# Editing a nanobody against the ribonuclease P protein component

A leucine on a helix, its hydrocarbon side chain flanked by a glutamine and a lysine, marked the middle of the site. The target was the ribonuclease P protein component from Lutibacter, and the binder was a nanobody. All structures here were generated by a model, and all effects on binding were predicted from those structures rather than measured.

Target sequence: MRSILGKEEKLKHRKLIEQLFKEGLRINSNGIQLVYLKIQHKGTFPIKVGFSVPKRIMKLAVDRNRLKRRMREVYRKNKHLFYKNISEQYIFMFIYTAKDELKYLEIEELILNLQLKFINKIEENEKKI

Starting nanobody: QLQLQESGPGLVKPSETLSLTCTVSGGSISALIVLWSWIRQPPGKGLEWIGHILEGGYISYNPSLKNRVTISVDTSKNQFSLKLSSVTAADTAVYYCARKDYYGGDSYSRGQGTLVTVSS

Backbone model:
Amino acid sequence: MRSILGKEEKLKHRKLIEQLFKEGLRINSNGIQLVYLKIQHKGTFPIKVGFSVPKRIMKLAVDRNRLKRRMREVYRKNKHLFYKNISEQYIFMFIYTAKDELKYLEIEELILNLQLKFINKIEENEKKI
Amino acid sequence: QLQLQESGPGLVKPSETLSLTCTVSGGSISALIVLWSWIRQPPGKGLEWIGHILEGGYISYNPSLKNRVTISVDTSKNQFSLKLSSVTAADTAVYYCARKDYYGGDSYSRGQGTLVTVSS
């Protein structure tokens, strides 16, 4: 039961998604991109998160859905690392950008690398002294 | 297999800039989830973290040193470097470069270390 992303952790509101792509900051890790934005949203969770695999990269829906599940599972298992240094709310989108289908462990390495880059960026911005 | 080798002058005059280079072999400076780090140990004291750099040019410095320290990377030479300006006798230490695998436990790989003495 605790291994599932809760409904309130999912980024589904169309206005927030539009704002994320309009105003969000982007971090790359050679196969997965994180788009993030500091913005208040309803709920008690620090982050609302979405996952995208573009049709132009993966033509078959079964392949896109499999990759989304892998990214979601990696995030779910590691979300505490994203939480530990933030005091404000964020919205995230993980976007698959690799040409080939990555294995779970490869996706894990990329998402963890994005976590390090994210923490480095927000520590620079949130703790300016 | 992985080897890190510090190089640079062992003696630096006060007020000048300490400059060290770490040459990485047996691995890539562009490896993911790796913190390429500089640390030092003054005589009789514990280890002090100076700063680190991640692939893609993401850098963090020890706040107590940040006004004097620069870390840079040269991917073509598989090297990363340290410059510490305006040195004093307090900067005398054994300097190490190190690789820390952020999610690979608590251990890291470091070079032999090089003693840098600040003295006129």
């Amino acid at each position: 039961m605790r291994s599932i992303l809760g409904k309130e952790e999912k980024l589904k509101h169309r206005k927030l998604i539009e704002q994320l792509f309009k105003e969000g900051l982007r971090i790359n890790s050679n196969g997965i991109q994180l788009v993030y934005l500091k913005i208040q949203h309803k709920g008690t969770f620090p982050i609302k998160v979405g996952f995208s695999v573009p049709k132009r990269i993966m033509k078959l829906a079964v392949d896109r859905n499999r990759l989304k599940r892998r990214m979601r599972e990696v995030y779910r298992k590691n979300k505490h690392l994203f939480y530990k240094n933030i005091s404000e709310q964020y919205i995230f989108m993980f976007i698959y950008t690799a040409k080939d289908e990555l294995k779970y462990l490869e996706i894990e390495e990329l998402i963890l690398n994005l976590q390090l880059k994210f923490i480095n960026k927000i520590e620079e911005n949130e703790k300016k002294i | 297999q992985l080897q890190l080798q510090e190089s640079g002058p062992g003696l630096v005059k006060p007020s000048e800039t300490l400059s060290l280079t770490c040459t990485v072999s047996g691995g890539s400076i562009s490896a993911l989830i790796v913190l390429w780090s500089w640390i030092r140990q003054p005589p009789g004291k514990g280890l002090e973290w100076i700063g680190h750099i991640l692939e893609g040019g993401y850098i963090s410095y020890n706040p107590s040193l940040k006004n004097r320290v620069t870390i840079s990377v040269d991917t073509s030479k598989n090297q990363f470097s340290l410059k510490l300006s305006s040195v004093t006798a307090a900067d005398t230490a054994v300097y190490y470069c190190a690789r820390k695998d952020y999610y690979g436990g608590d251990s890291y790989s470091r070079g032999q270390g090089t003693l840098v003495t600040v003295s006129s």

Numbering is sequential along each chain and follows no antibody scheme. The central leucine, target Leu116, lay against binder Leu54 in CDR2 and Tyr102 in CDR3. CDR1 covered target Glu109, Leu112 and Asn113, while CDR2 continued along the helix to Lys117, Asn120 and Lys121. Each candidate was made from the incumbent, the best design so far, and compared with it.

## Tyr102→Phe

Tyr102→Phe in CDR3 was predicted to be neutral. The tyrosine had rested on target Leu116, and the phenylalanine also reached Leu81, Leu112 and Gln115. Trading the hydroxyl for this wider contact brought no evident gain, so the starting design remained the incumbent.

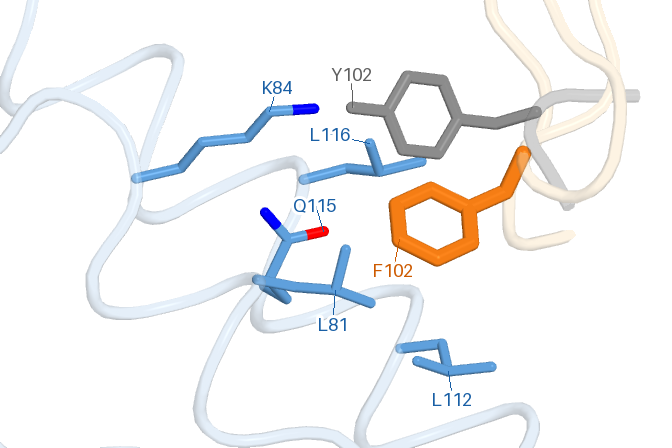
Tyr102→Phe, with the old side chain in gray, the new one in orange, and target Leu81, Leu112, Gln115 and Leu116 in blue. These views use one predicted model apiece and draw its polar contacts as dashes; the text follows the consensus of the predictions, so the two can differ.

## Leu32→Phe and Ser60→Arg

With Leu32→Phe in CDR1 and Ser60→Arg in CDR2, computed binding went down. Leu32 had leaned against target Glu109 and Asn113, and Ser60 had hydrogen-bonded to target Asn120. Both replacements added bulk, but the candidate could not be placed reliably, and neither edit could be singled out.

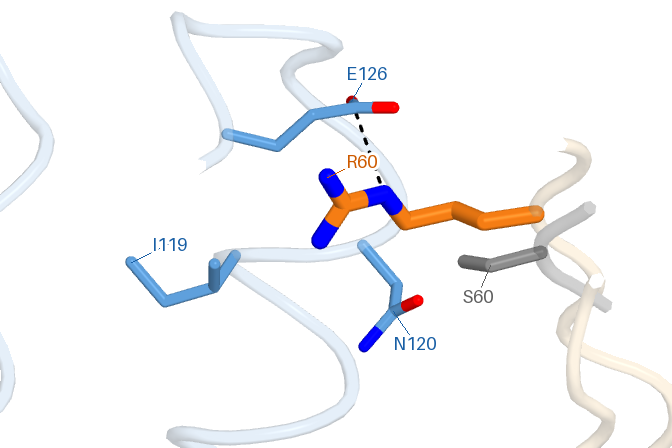
Ser60→Arg near target Ile119, Asn120 and Glu126.

## Ile33→Asp and Glu55→Ala

Pairing Ile33→Asp in CDR1 with Glu55→Ala in CDR2 greatly reduced predicted binding. Ile33 had sat against target Glu109, Leu112 and Asn113, with a backbone hydrogen bond to the asparagine. Glu55 had hydrogen-bonded to the same asparagine and formed a salt bridge with target Lys117. No dependable complex emerged, though a carboxylate near Glu109 and the loss of the salt bridge were both plausible costs.

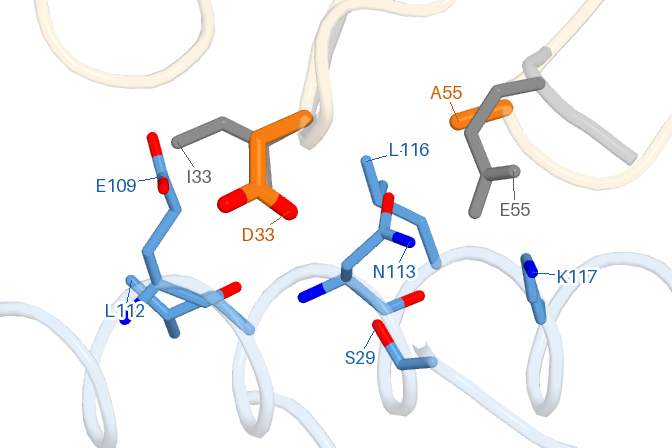
Ile33→Asp and Glu55→Ala overlaid on the earlier design's pose, with target Glu109, Leu112, Asn113 and Lys117.

## Leu54→His and Tyr103→Ile

The candidate carrying Leu54→His in CDR2 and Tyr103→Ile in CDR3 scored far below the incumbent. Leu54 had covered target Leu116, while Tyr103 had touched target Leu81 and Leu112 and hydrogen-bonded to Gln115. A polar imidazole may have been a poor partner for Leu116, but the new arrangement was uncertain and the edits were not separated.

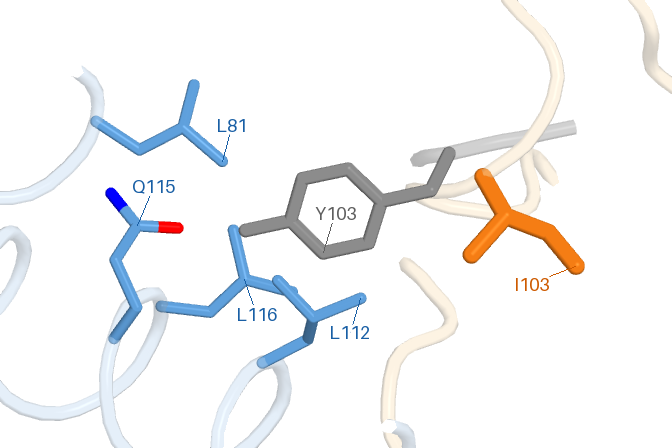
Tyr103→Ile superposed on the earlier design's pose, beside target Leu81, Leu112, Gln115 and Leu116.

## Leu32→Arg

Leu32→Arg made the modelled interaction weaker. Because the leucine had lain beside target Glu109, a positive charge was chemically reasonable there. The model gave no trustworthy placement, however, so the contacts could not explain the loss.

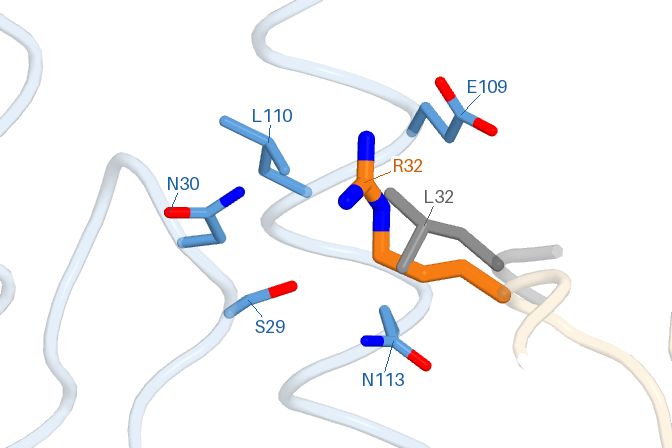
Leu32→Arg with target Glu109, Leu110 and Asn113.

## Ser60→Thr

After Ser60→Thr, predicted binding was essentially unchanged. Threonine kept a hydroxyl and the hydrogen bond to target Asn120, and its extra methyl group apparently added little. Serine stayed.

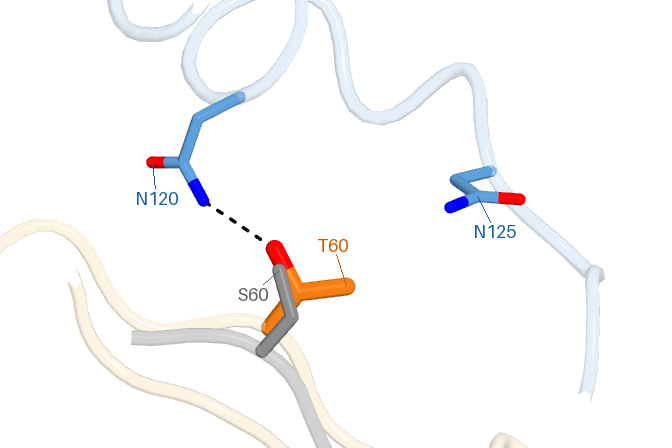
Ser60→Thr beside target Asn120 and Asn125.

## Leu54→Tyr and Ser60→Tyr

Leu54→Tyr with Ser60→Tyr was predicted to be strongly deleterious. Large phenolic rings replaced both the leucine on target Leu116 and the small hydrogen-bonding partner of target Asn120. They may have crowded CDR2 against the helix, although the geometry was too doubtful to confirm that.

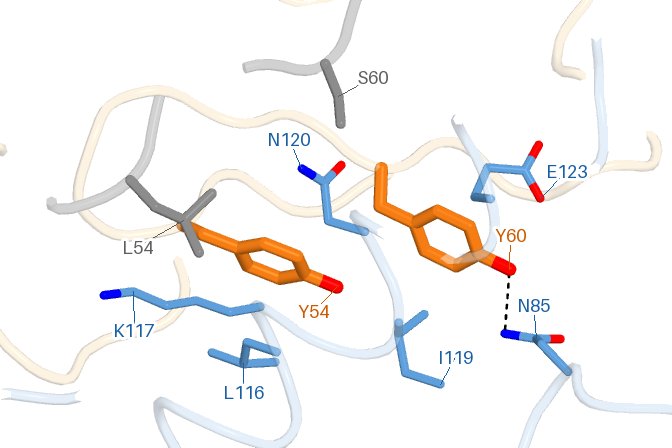
Leu54→Tyr and Ser60→Tyr with target Leu116, Lys117, Asn120 and Glu123.

## Leu32→Ser

Leu32→Ser sent computed binding sharply down, and the model found no convincing fit. Serine was probably too short and polar to reproduce the leucine's contact with target Glu109 and Asn113. Even charged and polar residues have methylene groups against which a hydrocarbon side chain can rest.

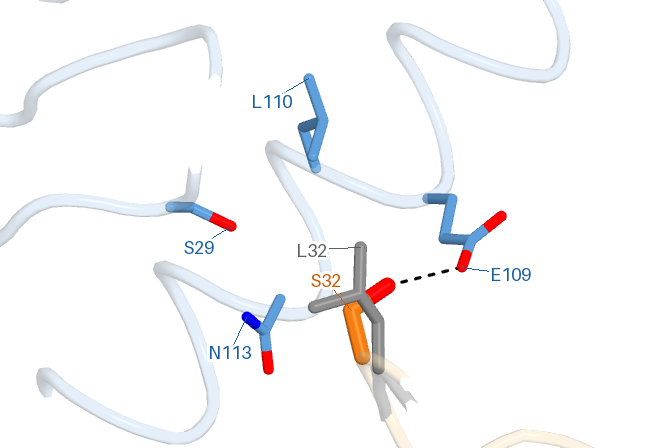
Leu32→Ser near target Ser29, Glu109, Leu110 and Asn113.

## Tyr103→Thr

The Tyr103→Thr candidate scored about level with the incumbent and was not kept. Threonine made no persistent contact with the target, giving up the ring's packing against Leu81 and Leu112 and its hydrogen bond to Gln115. Those interactions looked substantial, yet they seemed to contribute little on balance.

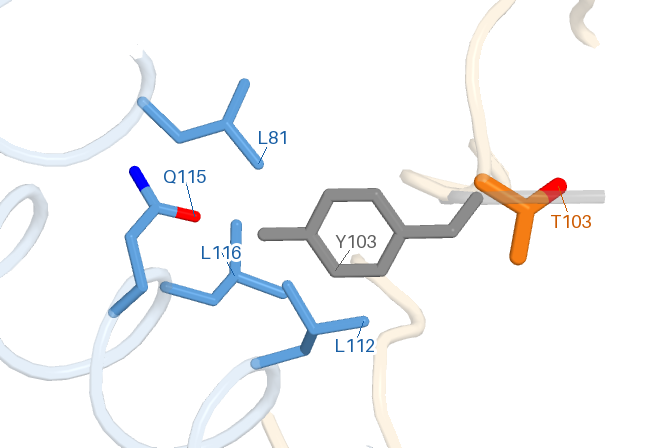
Tyr103→Thr with target Leu81, Leu112, Gln115 and Leu116.

## Ile33→Asp and Tyr58→Glu

When Ile33→Asp was combined with Tyr58→Glu, the modelled interaction became much weaker. Tyr58 in CDR2 had lain along target Lys117 and Lys121. Glutamate could in principle pair with either lysine, but it lacked a flat ring for their aliphatic stems. With no reliable structure, and with aspartate again replacing the isoleucine beside target Leu112, the cause stayed unresolved.

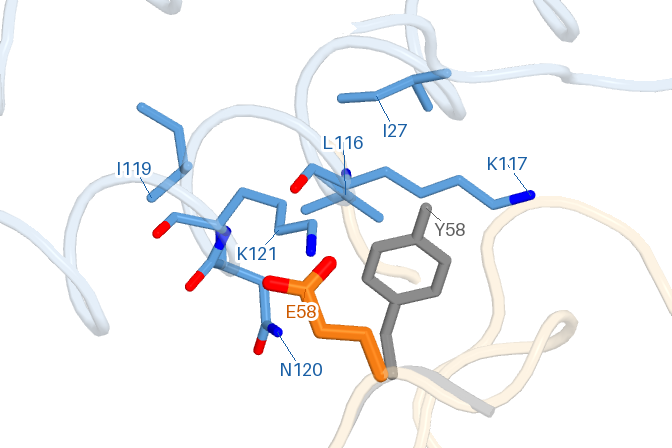
Tyr58→Glu laid over the earlier design's pose, with target Ile27, Lys117, Asn120 and Lys121.

## Ile33→Leu

Ile33→Leu improved predicted binding, and this candidate became the incumbent. Leucine retained the contacts with target Leu112 and Asn113, including the backbone hydrogen bond, but no longer touched Glu109. Moving the branch one carbon outward may have let the side chain fit Leu112 more comfortably. The contacts alone did not show why it helped.

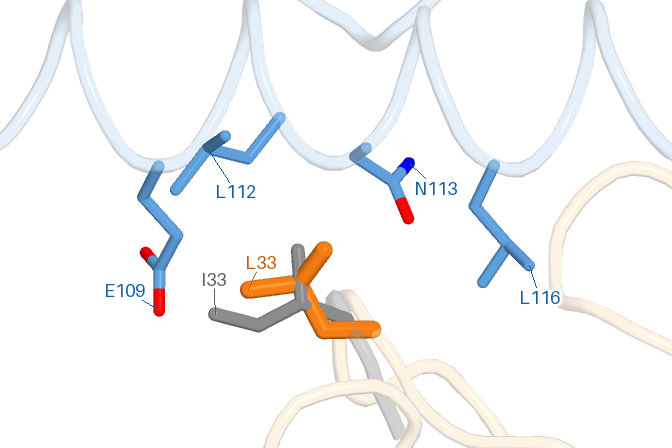
Ile33→Leu among target Glu109, Leu112, Asn113 and Leu116.

## Leu32→Asp

With Leu32→Asp, predicted binding was greatly reduced, and the complex could not be modelled with confidence. Like serine, aspartate probably lacked the reach and nonpolar surface to cover target Glu109 and Asn113. Repulsion from the glutamate may have added to the penalty.

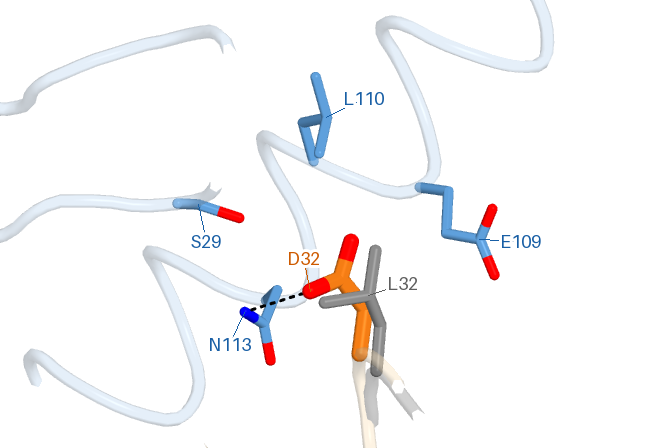
Leu32→Asp near target Ser29, Glu109, Leu110 and Asn113.

## Ser60→Leu

Ser60→Leu was predicted to be beneficial and was carried forward alongside Leu33. The hydrogen bond to target Asn120 disappeared, and the leucine instead lay against Glu123 and Glu124, a turn farther along the helix. Binder Leu54 also picked up contact with Asn120. The added packing seemed to outweigh a hydrogen bond that water could readily replace.

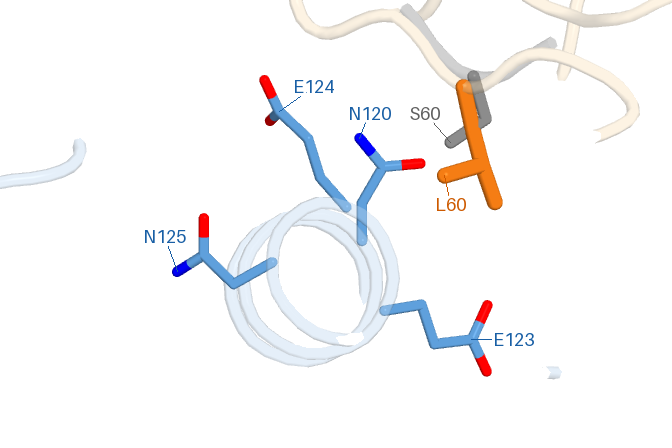
Ser60→Leu with target Asn120, Glu123 and Glu124.

## Leu32→Arg alongside Leu33 and Leu60

Made again in this background, Leu32→Arg scored below the incumbent. This time the contacts could be read: arginine touched target Glu109, Leu110 and Asn113 and formed a salt bridge with Glu109. Elsewhere, binder Leu54 lost its contact with target Asn120. The ion pair may not have repaid the cost of desolvating the charges or of shifting the interface. Arginine's long stem might explain why its penalty was milder than those of serine and aspartate.

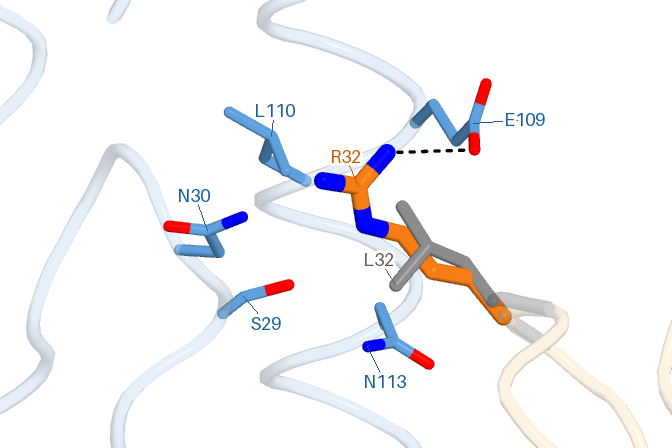
Leu32→Arg beside target Ser29, Asn30, Glu109, Leu110 and Asn113.

## Ile29→Val and Leu54→Ile

With Ile29→Val in CDR1 and Leu54→Ile in CDR2, computed binding went up, and both edits entered the incumbent. Position 29 had no lasting target contact before or after. Ile54 met target Leu116, Lys117 and Asn120, just as the leucine had by then, while binder Tyr102 gained packing against target Gln115. A subtle adjustment of the loops was possible, but neither edit could be given the credit alone.

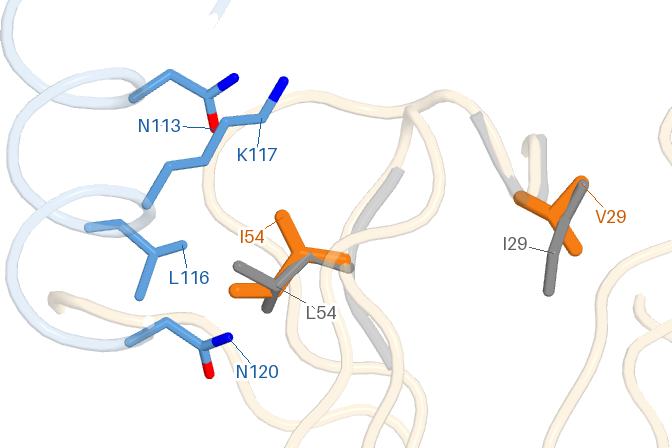
Leu54→Ile and Ile29→Val with target Asn113, Leu116, Lys117 and Asn120.

## Leu60→Glu and Tyr102→Leu

Together, Leu60→Glu and Tyr102→Leu weakened the modelled interaction severely. Leu60 had rested on target Glu123 and Glu124, where another carboxylate would probably be repelled. Tyr102 had covered target Gln115 and Leu116 and hydrogen-bonded to the glutamine, and leucine offered neither ring nor hydroxyl. Either edit could have mattered, and no credible placement was available to inspect.

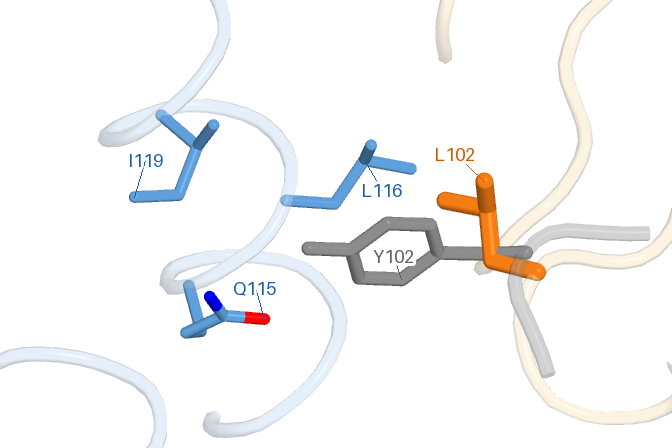
Tyr102→Leu overlaid on the earlier design's pose, with target Gln115, Leu116 and Ile119.

## Tyr103→Trp

Tyr103→Trp left predicted binding about the same, so tyrosine stayed. Tryptophan kept the contact with target Leu112 but lost Leu81 and the hydrogen bond to Gln115. Meanwhile, binder Leu33 reached target Glu109, and binder Tyr102 reached target Leu112. These gains may have compensated, though the threonine result had already suggested a tolerant position.

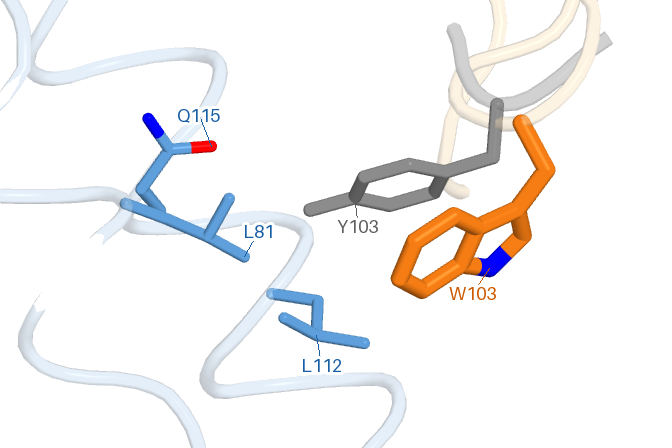
Tyr103→Trp beside target Leu81, Leu112 and Gln115.

## Ile29→Val, Ile33→Leu, Leu54→Ile and Ser60→Leu together

The best design overall carried these four edits and scored far above the start in predicted binding.

Final nanobody: QLQLQESGPGLVKPSETLSLTCTVSGGSVSALLVLWSWIRQPPGKGLEWIGHIIEGGYILYNPSLKNRVTISVDTSKNQFSLKLSSVTAADTAVYYCARKDYYGGDSYSRGQGTLVTVSS

In its confidently modelled interface, binder Leu35 joined Ile54 and Tyr102 around target Leu116. Binder His52 hydrogen-bonded to target Asn120, which also shared a backbone hydrogen bond with binder Ile59. At the margins, binder Tyr58 touched target Ile27 and hydrogen-bonded to the backbone of Asn28, while Pro63 in the nanobody framework met target Lys127.

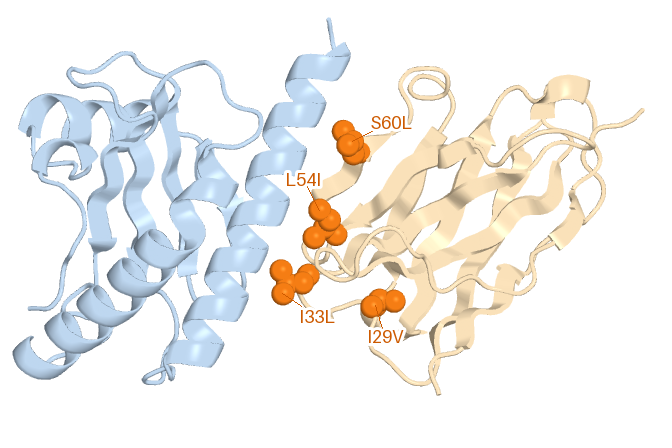
The whole final complex, with the target in pale blue, the binder in pale orange, and side chains that differ from the start as orange spheres.

## What this target wants from a binder

The predictions favored branched aliphatic side chains along the target helix, even opposite its acidic residues. That meant leucine at binder position 32 against Glu109 and Asn113, leucine at 33 against Leu112, and leucine at 60 against Glu123 and Glu124. Isoleucine at 54, over target Leu116, was favored in combination with Val29.

The best design also kept Glu55, paired with target Asn113 and Lys117, and Tyr58, lying along the lysines, although neither was edited alone. CDR3 appeared more forgiving: position 102 accepted tyrosine or phenylalanine, and 103 accepted tyrosine, threonine or tryptophan.

The clearest things to avoid were short polar side chains at binder position 32 and, less severely, arginine there, despite its salt bridge. The predictions also disfavored candidates with acids at 33, 58 or 60, rings at 32 or 54, or arginine or tyrosine at 60, but those warnings rested only on paired edits.